# Antibody Fv design against a Dyella pathogenicity locus protein

Target, Dyella pathogenicity locus protein (possibly a single domain): MEQFSDWERGCLLDVPGIGLAVVSRLEQIGICTLDQLADAEVDDVLLQISTLLGAACWRTSPQARVAVMLAVALARHSAPLASSR

Starting Fv, numbered sequentially along each chain: VH: EVQLLESGGGVVQPGGSLRLSCAASGFTVIENSMNWVRQAPGRGLEWVSAIQRLIDLTYYADSVKGRFTISRDNSKNTLYLQMNSLRAEDTAVYYCAKKSLLITLSGLHVAIAYWGQGTLVTVSS VL: DIVMTQSPLSLPVTPGEPASISCRSSQSLVRRSGDSFLDWYLQKPGQSPQLLIYLASNRYSGVPDRFSGSGSGTDFTLKISRVEAEDVGVYYCMQSVTPTPTFGQGTRLEIK

A model of the two together, with the target as the first chain:
Amino acid sequence: MEQFSDWERGCLLDVPGIGLAVVSRLEQIGICTLDQLADAEVDDVLLQISTLLGAACWRTSPQARVAVMLAVALARHSAPLASSR
Amino acid sequence: EVQLLESGGGVVQPGGSLRLSCAASGFTVIENSMNWVRQAPGRGLEWVSAIQRLIDLTYYADSVKGRFTISRDNSKNTLYLQMNSLRAEDTAVYYCAKKSLLITLSGLHVAIAYWGQGTLVTVSS
Amino acid sequence: DIVMTQSPLSLPVTPGEPASISCRSSQSLVRRSGDSFLDWYLQKPGQSPQLLIYLASNRYSGVPDRFSGSGSGTDFTLKISRVEAEDVGVYYCMQSVTPTPTFGQGTRLEIK
């Protein structure tokens, strides 16, 4: 399973409200770079994680939504400037 | 209120060891990325080390790698810097520093915003 | 490592005059948002450093509006529109794009 680099994991974890579980779940659905996360939609991420866990109620959790919103927002701000490729 | 109080500085001979402490109040050390920054007398600031929020991911300046170890004790809410194989160029005031979340129009920024008063380490024979 | 270079290293000013401090990075500090990850610190005599400007141009809480930051990419400027006696100290730029931040050498601002 591919993982965020140490730097990318550190960027996410610097944000209060983003915990280890959310970072691990992002990796489990195949999001392992800030570029990938910056391109993601919050509702799609919540759906994919809830599908992975078999726990539809997780998708409606306010804490899960906030954590995913923060993660996507951090990535959209801090990811390296994307090349045209 | 956020407070950071460094201690453990002193005079030590080259090759010696010293452990610095940074007692924190107003926040929990495990929930924040923590840093050590030093300043040699009459010189500029040099970032030394950091430990990541929540996990034991650590970073070091090349000048201290292999000699210094950053750690924390969550039960005492305290950050540490273990300094081994000390050299004259390690003589400095050592600051403990905390990152904070800053909100901008374009998003989230995490930057060093709180500093302790520093503790002086002198490496001298 | 990203090298941060400041100029001038010493800046004597007359109170009421403007002041300008330059900072250049060896690599671009721009990230996806278009912001540059460059922070400015002031260390007043006998004090710990304090955050002054973040992300090149944002004033930290409590910083007077006579301080302004500008620039993007690799070239940055801190300006003080009218220097006051309390502004004396050493100004540092710092990059925060990497997990190992680096400071510039510092610019000592003094009243002449």

All structures and outcomes here are computed predictions, not experimental measurements.

## 1. Heavy Q52R/L57T

In CDR-H2, Q52 hydrogen-bonds to target G10 and D14 and touches L13, while L57 meets target D6. Relative to the starting design, the changes make the predicted interaction weaker. R52 forms a salt bridge with D14, but heavy S33 loses its bond there and T57 makes no lasting contact. These losses may outweigh the new charge pair.

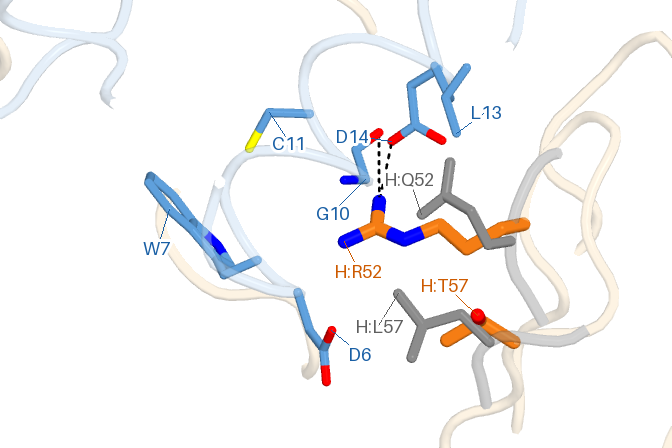
Heavy Q52R/L57T near target D6, G10 and D14, with old side chains gray, new ones orange and target residues blue. In every panel, a dashed line is a polar contact in that particular model; the discussion ignores those that don't recur across predictions.

## 2. Heavy T104I, light D35N

T104 (CDR-H3) has no stable target contact, and D35 (CDR-L1) hydrogen-bonds to target H77. The changes leave predicted affinity about the same and are not kept. I104 makes no contact either. Hydrogen bonds to H77 from light 33 and 35 give way to one from heavy H109, perhaps an even trade.

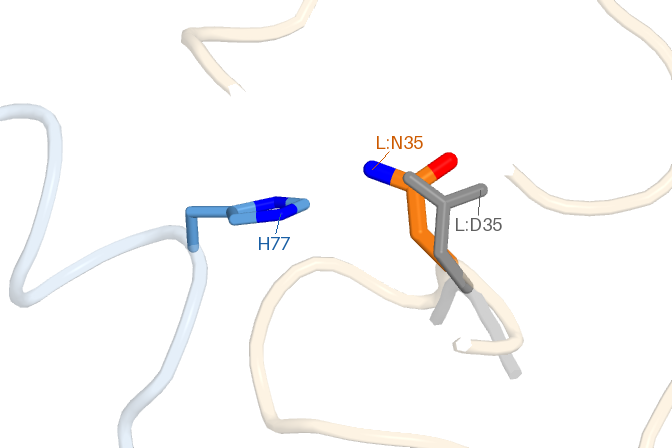
Light D35N beside target H77.

## 3. Heavy L108Y, light D35H

L108 (CDR-H3) rests against target L70 and A73, and D35 bonds to H77. With these changes, engagement will likely be impaired. Y108 reaches target V15 and L74, but H35 only touches H77 and light S33 loses its backbone bond there. The larger rings may displace neighboring residues.

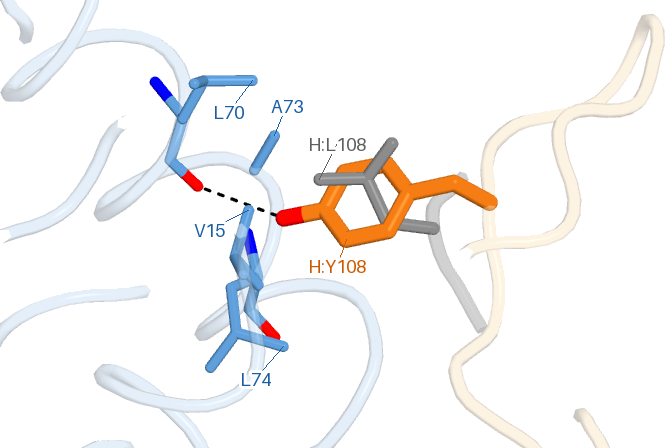
Heavy L108Y among target V15, L70, A73 and L74.

## 4. Heavy Q52N, light S33L

Q52 bonds to target G10 and D14, and S33 (CDR-L1) to H77. The pair makes the predicted interaction stronger and gives the new working design. N52 keeps both bonds, and L33 lies against target R76 and H77. D14 gains a bond to the heavy R53 backbone while losing those to heavy S33 and K99. The shorter amide may seat the loop better, though neither change is isolated.

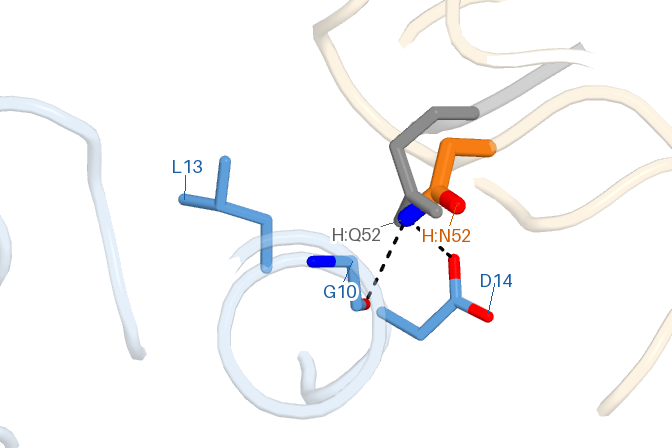
Heavy Q52N with target G10, L13 and D14.

## 5. Heavy S33R, light L55F

Heavy S33 (CDR-H1) grazes target D14, and L55 (CDR-L2) contacts H77. Predicted affinity falls sharply. R33 pairs with D14, but F55 leaves the target, and heavy L108 and light D35 lose contacts with H77. Added bulk may disturb that site.

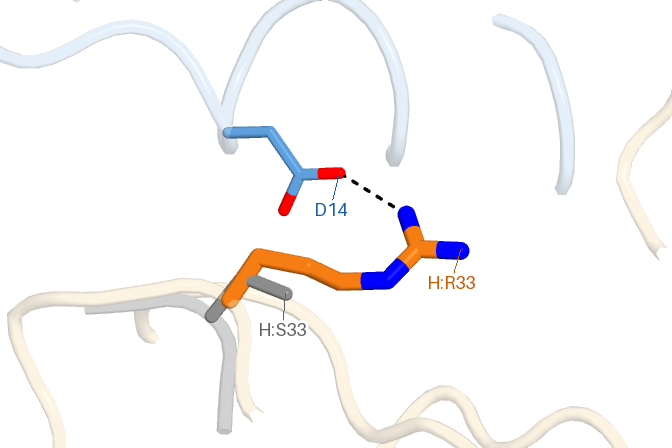
Heavy S33R beside target D14.

## 6. Heavy N52R, light V30Y

N52 bonds to target G10 and D14, and V30 (CDR-L1) touches L81. Engagement is expected to be greatly impaired. Y30 adds a backbone bond to L81 and R52 a salt bridge to D14, but the bonds from position 52 to G10 and from heavy R53 to D14 disappear. Together with trial 1, this suggests arginine is too long here.

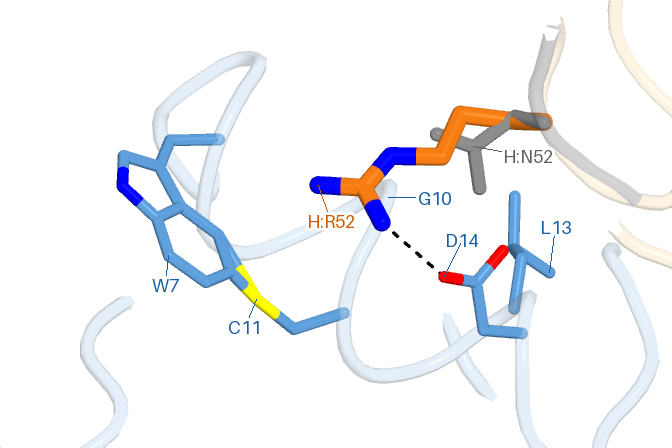
Heavy N52R near target G10 and D14.

## 7. Heavy Y59T, light R32L

Y59 (CDR-H2) brushes target D6, W7 and G10. R32 (CDR-L1) forms a salt bridge with target D39 and contacts A38 and A79. The modelled interaction is weaker than the working design's. T59 loses contact, and L32 keeps a backbone bond to A79 but cannot pair with D39, a plausible cost.

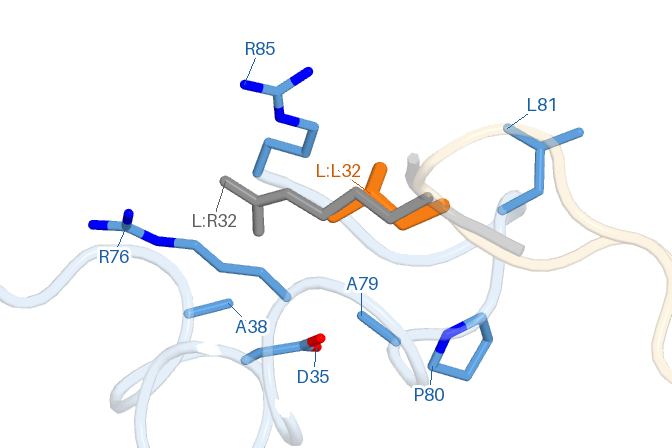
Light R32L near target A38, A79 and R85.

## 8. Heavy S106A, light R32I

S106 (CDR-H3) only skims target H77, while R32 pairs with D39. The changes greatly weaken predicted affinity. A106 makes no contact. I32 touches target R76, H77, A79 and L81, but this packing apparently cannot replace the salt bridge.

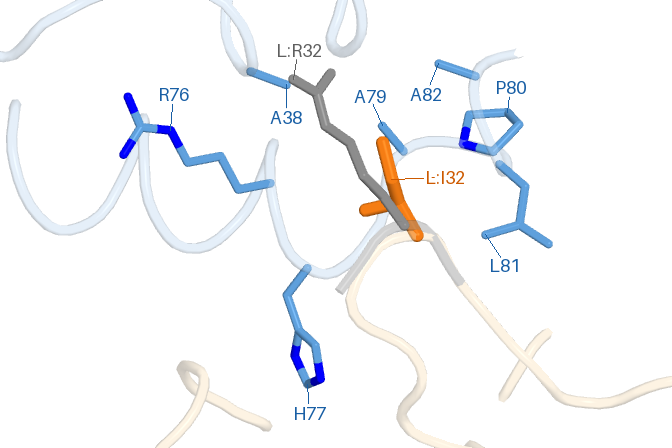
Light R32I among target R76, H77, A79 and L81.

## 9. Heavy L57F, light R32S

L57 meets target D6, and R32 reaches A38 and D39. If the binder takes on both changes, engagement will likely be much impaired. F57 extends to target R9 and S32 bonds to the R76 backbone, yet the missing D39 salt bridge probably matters more.

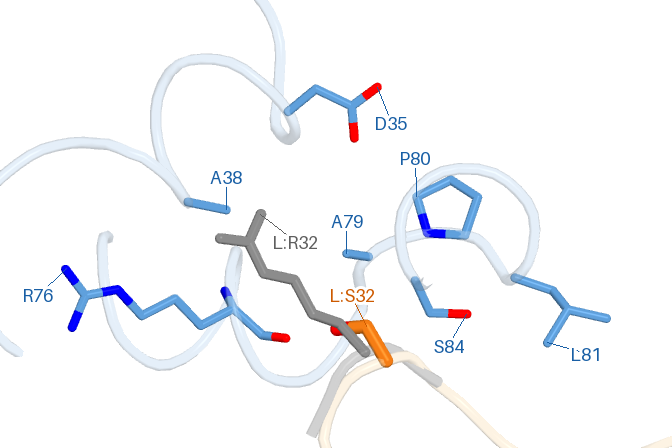
Light R32S near target A38, R76 and A79.

## 10. Heavy L101R, light P99Q

L101 (CDR-H3) lies against target P16, and P99 (CDR-L3) against W7. The predicted interaction becomes far weaker. Both contacts persist and R101 bonds to the P16 backbone, but heavy R53 loses its bond to D14 and heavy L108 leaves A73. A charge may suit this nonpolar patch poorly, or losing the proline may loosen CDR-L3.

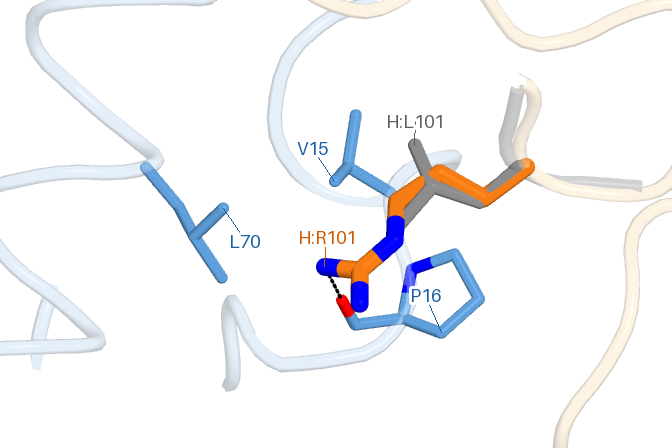
Heavy L101R with target V15, P16 and L70.

## 11. Heavy V110L, light T98F

V110 (CDR-H3) touches target V15, whereas T98 (CDR-L3) has no lasting contact. The changes improve predicted affinity and enter the working design. L110 spans target D14 and V15, heavy L101 gains V15, and F98 covers W7, G10 and C11. Both larger hydrophobic residues plausibly fill unused space, with glycine leaving room for the ring.

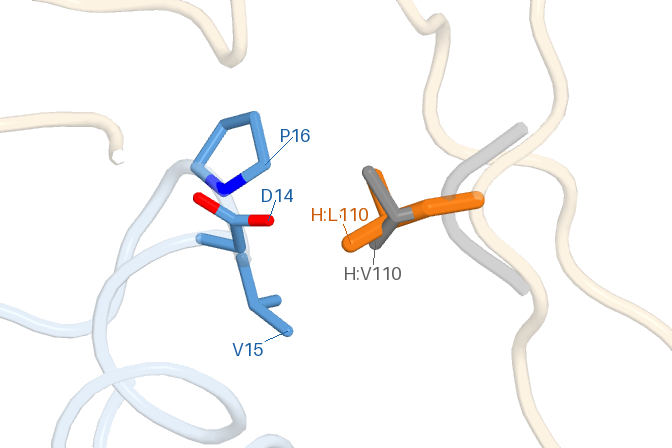
Heavy V110L against target D14, V15 and P16.

## 12. Light L33S/F37L

In CDR-L1, L33 contacts target R76 and H77, and F37 contacts H77. Engagement is expected to be enhanced, and both changes are kept. The restored serine bonds backbone to backbone with R76, as light V30 now does with L81. L37 still touches H77, which exchanges bonds to light D35 and heavy L108 for one to heavy H109. Smaller side chains may let the loop settle closer.

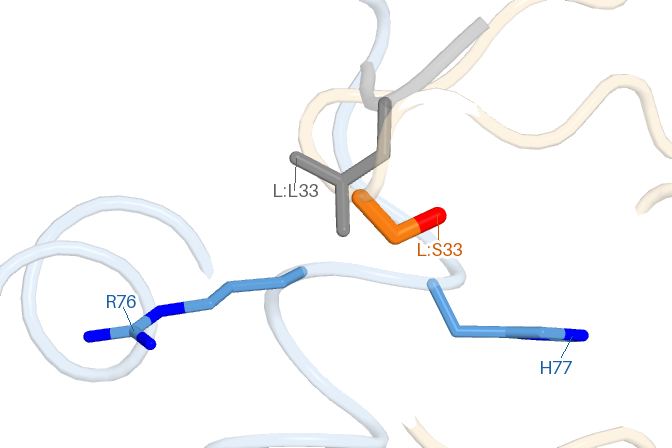
Light L33S beside target R76 and H77.

## 13. Heavy L101M/L108I

L101 touches target V15 and P16, and L108 touches L70, A73, L74 and H77. The predicted interaction is neither clearly stronger nor weaker, so the leucines stay. M101 picks up L70 and I108 picks up V15, suggesting that similar hydrophobic residues can share this surface differently.

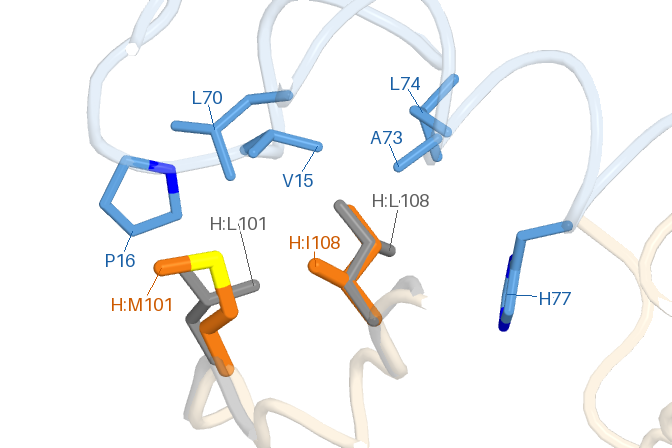
Heavy L101M/L108I around target V15, P16, L70 and L74.

## 14. Heavy I55F/L108Y

I55 (CDR-H2) contacts target L13, and L108 lies along the L70–H77 helix. Predicted affinity drops substantially. F55 adds target R9 and Y108 bonds to the L70 and L74 backbone, but heavy H109 and light V30 lose their bonds to H77 and L81. As in trial 3, tyrosine may crowd the site.

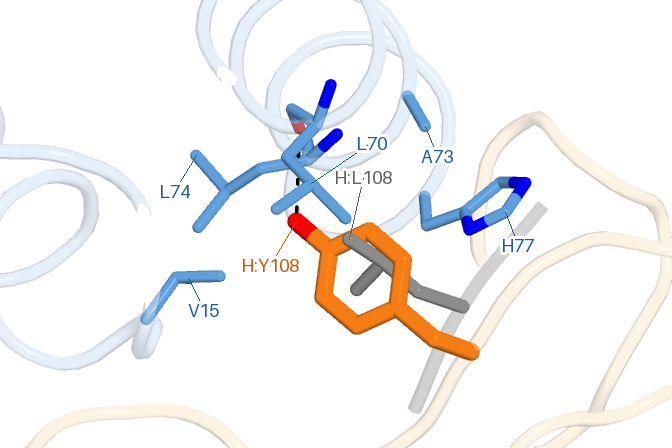
Heavy L108Y with target V15, L70, L74 and H77.

## 15. Light R32L/F98G

R32 pairs with target D39 and bonds to the R76 and A79 backbone, while F98 covers W7, G10 and C11. Engagement will likely be severely impaired. L32 merely touches A79 and L81, and G98 makes no contact, so two separate anchors appear to be lost.

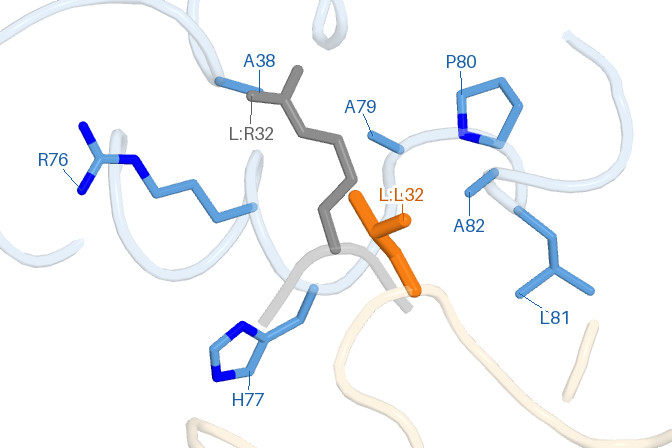
Light R32L near target A38, R76, A79 and L81.

## 16. Heavy L110N, light V30P

L110 covers target D14 and V15, and V30 bonds backbone to backbone with L81. The modelled interaction is much weaker. N110 trades packing for a bond to the D14 backbone, and D14 switches from heavy N52 to heavy S33 and K99. P30, lacking an amide hydrogen, loses the L81 bond. Either substitution could be responsible.

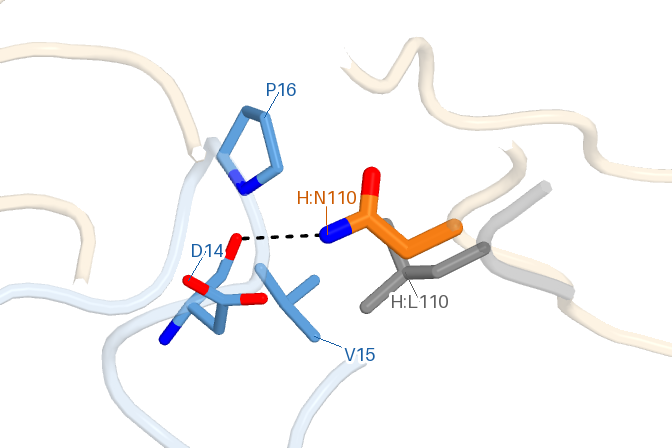
Heavy L110N near target D14, V15 and P16.

## 17. Heavy R53K, light R31Y

R53 (CDR-H2) bonds to the backbone of target L13, V15 and I18, and also to D14. R31 (CDR-L1) lies along target H77–P80 and bonds to the S78 backbone. The changes markedly weaken predicted affinity. K53 keeps only the V15 and I18 bonds, and Y31 loses the S78 bond. Arginine's branched donor group probably suits these backbone carbonyls better.

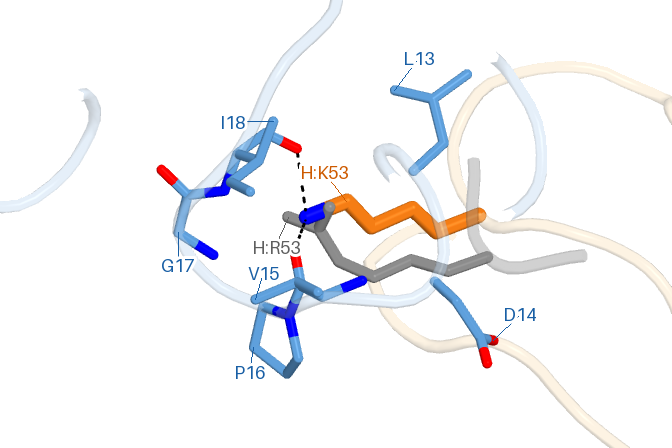
Heavy R53K beside target L13, V15 and I18.

## Final design

The best design comes from trial 12 and carries heavy Q52N/V110L and light F37L/T98F. It is predicted to bind far better than the start, with a confidently modelled interface.

Final sequence: VH: EVQLLESGGGVVQPGGSLRLSCAASGFTVIENSMNWVRQAPGRGLEWVSAINRLIDLTYYADSVKGRFTISRDNSKNTLYLQMNSLRAEDTAVYYCAKKSLLITLSGLHLAIAYWGQGTLVTVSS VL: DIVMTQSPLSLPVTPGEPASISCRSSQSLVRRSGDSLLDWYLQKPGQSPQLLIYLASNRYSGVPDRFSGSGSGTDFTLKISRVEAEDVGVYYCMQSVFPTPTFGQGTRLEIK

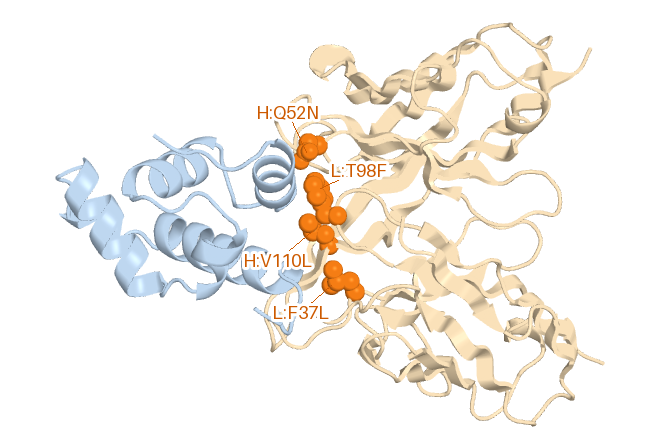
The final complex, with the target pale blue, the binder pale orange and side chains that differ from the start as orange spheres.

## What the predictions favor

Because changes came in pairs, individual preferences are inferences. Around target G10–I18, the predictions favor a short amide at heavy 52 and arginine at heavy 53 to bond with the backbone. They favor medium-sized aliphatic residues at heavy 101, 108 and 110 against target V15, P16 and L70–L74, and an aromatic ring at light 98 over W7, G10 and C11.

Along target R76–L81, they favor backbone hydrogen bonds from CDR-L1, with serine at light 33, leucine at light 37 and heavy H109 bonding to H77. Light R31 supplies a bond to S78, and light R32 the salt bridge to D39. Every trial replacing R32 fares worse.

The predictions disfavor new arginines aimed at target D14, tyrosine at heavy 108, charged or polar residues at heavy 101 and 110, and proline at light 30. Extra contacts seldom appear to help when they displace the existing bonds.